How can a nanobody grip a surface where acidic side chains lie beside exposed aromatic and aliphatic ones? This site on aspartate 1-decarboxylase presents charges that are costly to bury unpaired, together with greasy patches that need a matching shape. Every structure and binding verdict here comes from computation, not experiment.

Target sequence: MLMNMLRSLLKSKIHRATVTGGDVNYIGSITIDKKLMDLVDLWSGEEVLVVDNTNGERLVTYAIEGEENSGVIFMNGAAAHKIKKGDSITIIAFAQSETRIKSKVILVGKDNKFVNFLGE

Starting nanobody: EVQLVESGGGLVQPGGSLRLSCAASGYTSRDYTIGWYRQAPGKGREFVAAILGNDFTIYADSVKGRFTISRDNSKNTVYLQMNSLRAEDTAVYYCAAREISPNAKRYWGQGTQVTVSS

Numbering runs sequentially along each chain and follows no antibody scheme. All mutations are in the binder, and each variant is compared with its parent, the best design so far.

Would the p.Leu52Gly variant bind the target better or worse than its parent? Worse, the prediction says. Leu52, in CDR2, rests against target Phe74, whereas the glycine variant finds no reliable pose. Removing the side chain probably leaves that ring short of a hydrophobic partner.

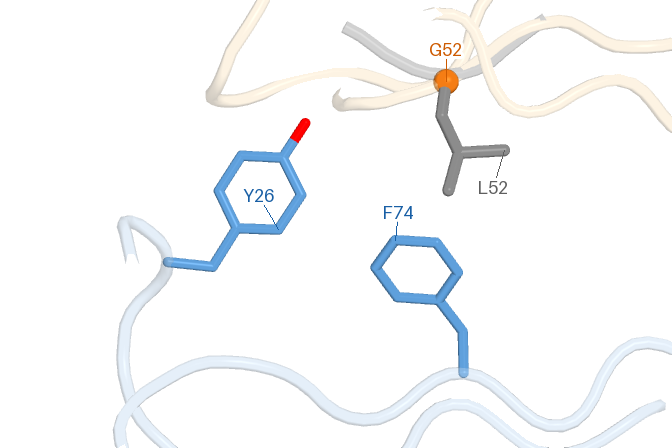
The p.Leu52Gly site near target Tyr26 and Phe74, with the old side chain in gray, the new in orange and target residues in blue. Dashes in these pictures mark polar contacts in a single prediction; the discussion ignores those that don't recur across predictions.

Is it true that p.Leu52Met would leave binding unaffected? No, predicted binding rises sharply. Methionine keeps the contact with target Phe74, and binder Asn54 now also lies against target Tyr26. A longer, more flexible nonpolar chain may fit the ring better. This variant becomes the parent.

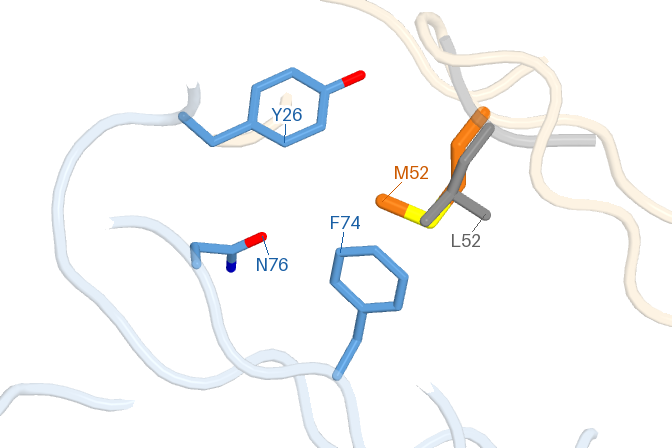
The p.Leu52Met site with target Tyr26, Phe74 and Asn76.

For p.Ile100Thr, in which direction does binding move, if at all? Predicted binding stays about level. In CDR3, Ile100 leans on target Tyr26, while threonine only grazes target Ile64, and binder Arg30 loses its hydrogen bond to the target's Asn25 backbone. These contacts seem dispensable here, but with no gain the parent stays.

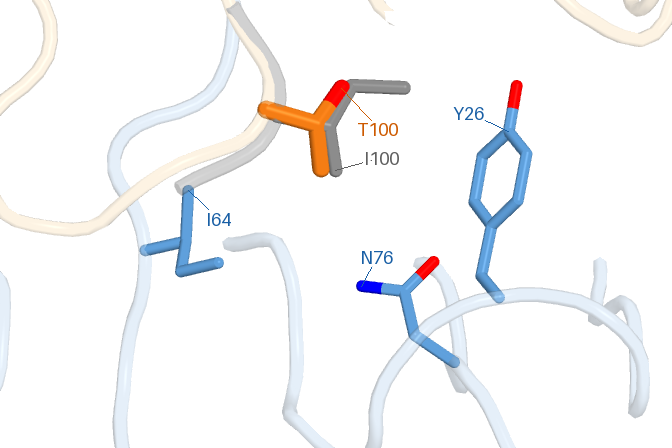
The p.Ile100Thr site with target Tyr26, Ile64 and Asn76.

Would p.Ser101Thr bind better or worse than the parent? Worse, as modelled. Serine and threonine at this CDR3 position both just brush target Ser44 and Ile64, so the contacts do not explain the loss.

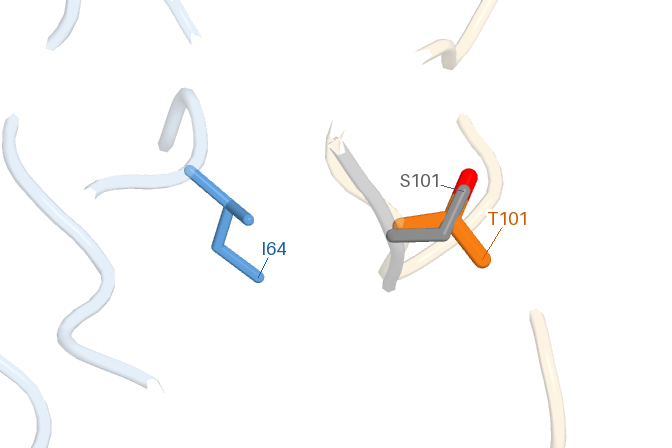
The p.Ser101Thr site with target Ile64.

Would p.Arg30Asp leave binding unchanged? No, computed binding drops steeply, and no dependable pose emerges. Arg30, in CDR1, lies against target Asn25 and Tyr26, hydrogen-bonding to the former's backbone and, through its own backbone, to the latter. Aspartate probably lacks the reach for this role, and it brings negative charge toward an acidic surface.

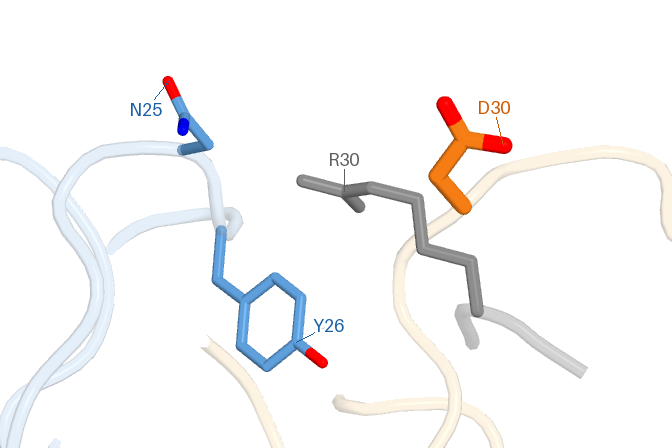
The p.Arg30Asp site with target Asn25 and Tyr26.

Which way, if any, does p.Asn54Asp shift binding? Far downward in the prediction, with the pose left uncertain. In CDR2, Asn54 hydrogen-bonds to target Asp23 and contacts target Tyr26 through both packing and a backbone hydrogen bond. Aspartate has nearly the same shape, but replaces a hydrogen-bond donor with a charge that Asp23 likely repels.

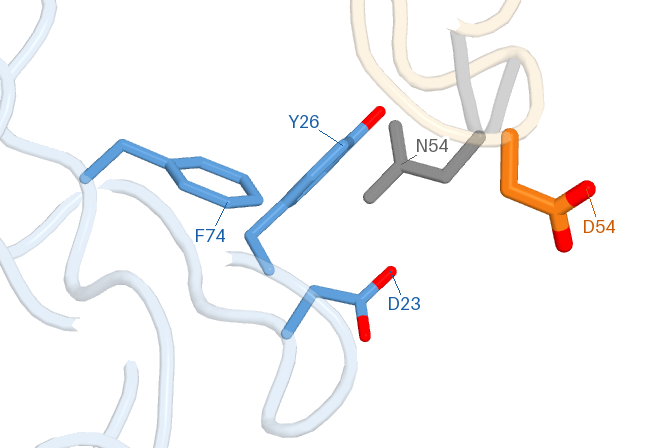
The p.Asn54Asp variant laid onto the parent's pose, with target Asp23, Tyr26 and Phe74.

Would p.Thr28Ser+p.Phe56Met+p.Lys105Glu bind better or worse than the parent? Better, by prediction. Binder positions 28 and 105 make no lasting contact before or after. In CDR2, Phe56 covers target Thr20, Gly21 and Phe74, while methionine retains only Phe74. Binder Gly53 loses its backbone hydrogen bond to target Tyr26, but binder Tyr37 now meets target Glu68, and binder Arg98 gains a salt bridge to Glu68 and packing on target Gly66. The nanobody may settle more closely on the acidic loop, though no single mutation can be credited. All three are carried forward.

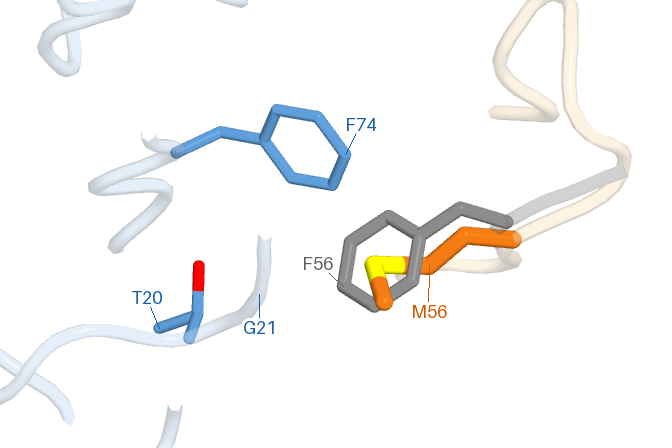
The p.Phe56Met site with target Thr20, Gly21 and Phe74.

Is binding indifferent to p.Asn54Asp+p.Ile58Val+p.Pro102Ser? No, it is predicted to fall heavily. Asp54 holds none of asparagine's contacts. The shorter Val58, in CDR2, keeps target Ser70 but loses Val72. In CDR3, Pro102 sits on target Tyr62 and Ile64 with a backbone hydrogen bond to Ser44, whereas serine merely skims Ile64. Since p.Asn54Asp is damaging alone, the cost of the other two remains unclear.

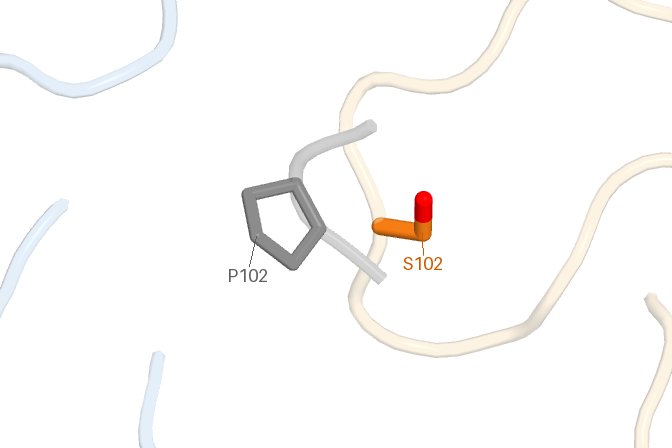
The p.Pro102Ser site, with the parent laid onto the variant's pose and no target residue close enough to draw.

For p.Arg30Thr+p.Ile58Thr+p.Ser101Gly+p.Pro102Phe, what is the direction of any change? Strongly downward, as computed, and no convincing complex forms. Threonines shorten Arg30, which engages target Tyr26, and add polarity where Ile58 meets target Val72. Glycine and phenylalanine probably loosen and reshape CDR3 beside target Tyr62 and Ile64. Any of these could contribute.

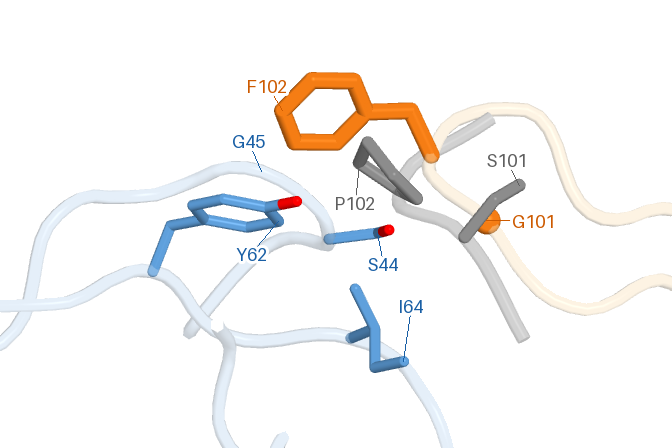
The p.Ser101Gly and p.Pro102Phe sites with target Ser44, Gly45, Tyr62 and Ile64.

Would p.Ile58Leu+p.Ser101Tyr+p.Asn103Ser+p.Arg106Lys bind better or worse than the parent? Much worse, the model indicates. Leu58 preserves isoleucine's contacts, and Tyr101 newly reaches target Ile27 and Tyr62, hydrogen-bonding to the latter. Binder position 103 trades a glancing touch on target Ser44 for one on Glu65. In CDR3, the salt bridge from position 106 moves from target Glu68 to Glu67, while binder Tyr37 loses Glu68 and binder Thr33 loses Glu67. The added contacts perhaps come at the expense of the fit on the acidic loop.

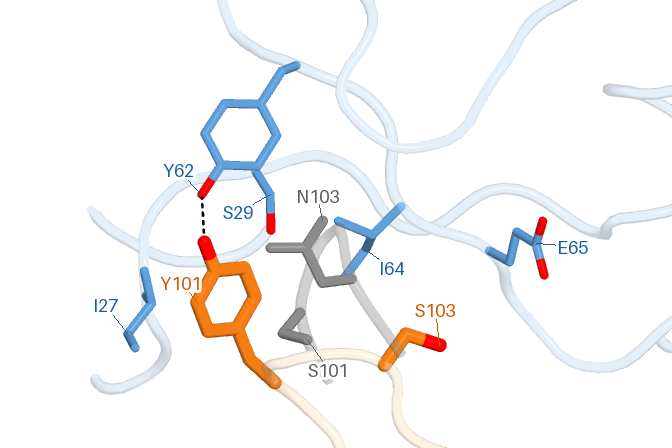
The p.Ser101Tyr and p.Asn103Ser sites with target Ile27, Ser29, Tyr62, Ile64 and Glu65.

Would p.Ile34Met+p.Ser101Ala+p.Ala104Gly leave binding as it is? No, predicted binding drops. Binder positions 34, in CDR1, and 104, in CDR3, have no persistent target contact either way, and Ala101 brushes target Ser44 and Ile64 as serine does. The contacts offer no explanation.

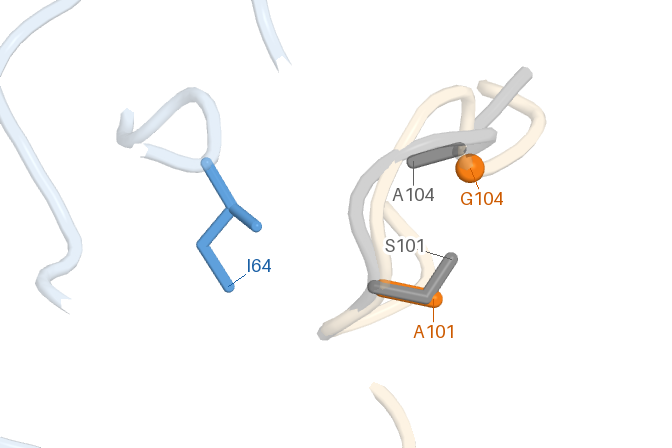
The p.Ser101Ala and p.Ala104Gly sites with target Ile64.

In which direction, if any, does p.Thr33Ile+p.Gly53Arg+p.Arg98Asn move binding? Steeply down in the prediction, which yields no trustworthy pose. Arg98, in CDR3, forms salt bridges with target Glu65, Glu67 and Glu68, which short, neutral asparagine cannot reproduce. That is a plausible cause, but the variant also adds bulk at Thr33, against target Glu67, and at Gly53, near target Tyr26.

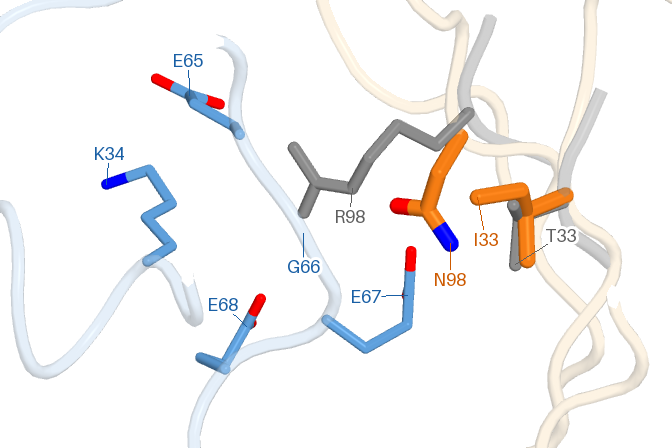
The p.Arg98Asn and p.Thr33Ile sites laid onto the parent's pose, with target Lys34, Glu65, Gly66, Glu67 and Glu68.

Would p.Met52Tyr+p.Gly53Phe+p.Ile58Tyr+p.Pro102Leu bind better or worse than the parent? Far worse, by computation, with no settled docking position. Three rings enter CDR2 where smaller residues face target Phe74, Tyr26 and Val72, and leucine replaces the rigid proline on target Tyr62 and Ile64. Crowding is a reasonable guess, but the mutations cannot be separated.

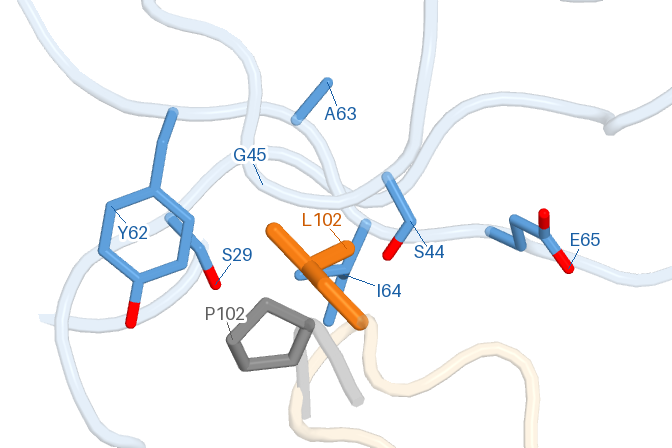
The p.Pro102Leu site laid onto the parent's pose, with nearby target residues including Ser44, Tyr62, Ile64 and Glu65.

Is it true that p.Arg30Leu+p.Thr33Leu+p.Ile58Pro+p.Ile100Ser would leave binding unaffected? No, modelled binding falls sharply and the pose becomes unreliable. Leu30 cannot make side-chain hydrogen bonds near target Tyr26, and Ser100 offers that ring little nonpolar surface. Leu33 puts a greasy group beside target Glu67, while Pro58 may distort the strand facing target Ser70 and Val72. How the harm divides among them is unknown.

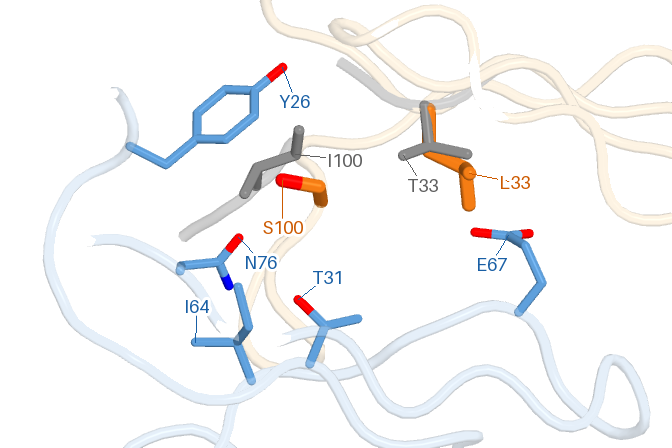
The p.Ile100Ser and p.Thr33Leu sites laid onto the parent's pose, with target Tyr26, Thr31, Ile64, Glu67 and Asn76.

For p.Asp55Gly+p.Glu99Arg+p.Ser101Ala+p.Ala104Gly, which way does binding go, if it changes? Upward: predicted binding improves. Binder positions 55, 99 and 104 make no sustained contact before or after, and position 101 still only grazes target Ser44 and Ile64, but binder Arg98 gains packing against target Glu67. The last two mutations also appear in the weaker variant with p.Ile34Met, so the difference lies in omitting that mutation, changing positions 55 and 99, or both. Removing two carboxylates and adding an arginine may suit the acidic site from a distance. All four are carried forward.

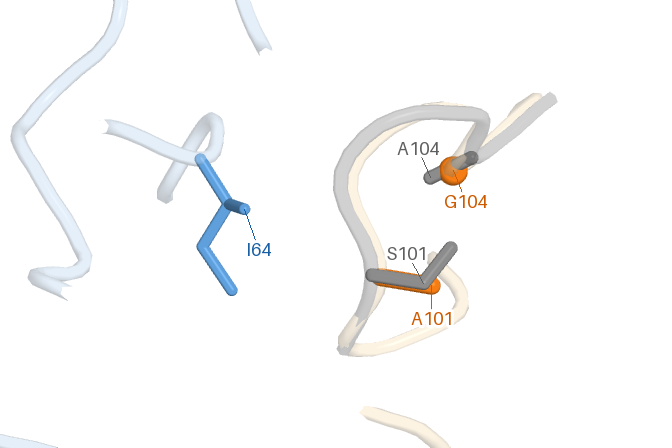
The p.Ser101Ala and p.Ala104Gly sites with target Ile64.

Would p.Thr33Val+p.Met52Trp+p.Met56Tyr bind better or worse than the parent? Much worse, the prediction says. Trp52 adds target Tyr26 to methionine's contacts with Val72 and Phe74. Tyr56 keeps target Phe74, reaches Val72 and hydrogen-bonds to Thr20. However, Val33 loses threonine's contact with target Glu67, and binder Arg30 loses its salt bridge to target Asp23 and its backbone-mediated hydrogen bonds with Asn25 and Tyr26. The larger rings may enrich CDR2's contacts while displacing CDR1.

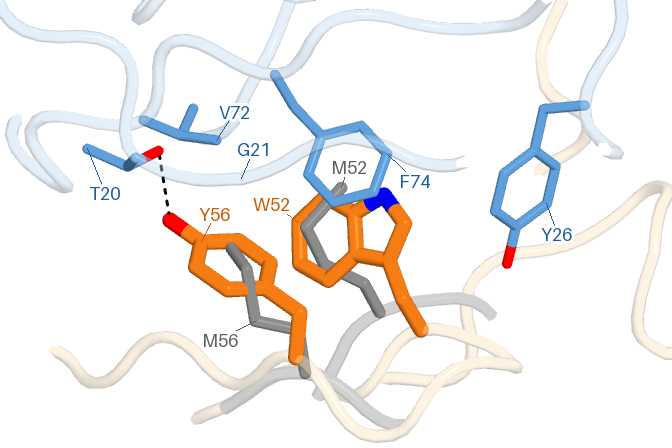
The p.Met52Trp and p.Met56Tyr sites with target Thr20, Gly21, Tyr26, Val72 and Phe74.

The best design overall carries p.Thr28Ser+p.Leu52Met+p.Asp55Gly+p.Phe56Met+p.Glu99Arg+p.Ser101Ala+p.Ala104Gly+p.Lys105Glu. It is predicted to bind far better than the starting nanobody, through a confidently modelled interface.

Final sequence: EVQLVESGGGLVQPGGSLRLSCAASGYSSRDYTIGWYRQAPGKGREFVAAIMGNGMTIYADSVKGRFTISRDNSKNTVYLQMNSLRAEDTAVYYCAARRIAPNGERYWGQGTQVTVSS

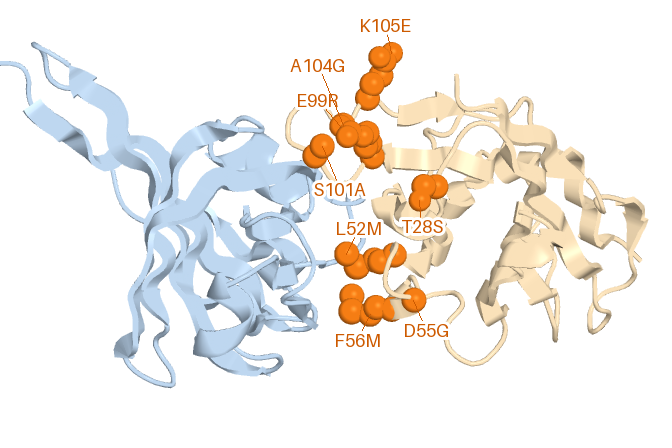
The final complex, with the target in pale blue, the binder in pale orange and side chains that differ from the start as orange spheres.

What, then, does this target want? The predictions favor long, positive side chains and hydrogen-bond donors at its acidic patches. Binder Arg98 and Arg106, with framework Tyr37, serve the target's Glu65–Glu68 stretch, while binder Arg30 engages target Asp23, Asn25 and Tyr26, with a neutral Asn54 alongside.

At the nonpolar patches, they favor moderate size. Binder Met52, the only gain traced to a single mutation, joins Met56 on target Phe74. Binder Ile58 covers target Ser70 and Val72, and binder Pro102 sits on target Tyr62 and Ile64. Position 100 of the binder tolerates threonine.

The predictions argue against aspartate at binder positions 30 and 54, glycine at 52 and threonine at 101. Less certainly, because the evidence comes from combined mutations, they also disfavor replacing Arg98 or Pro102 and filling CDR2 with large rings, whose extra contacts may cost the grip elsewhere.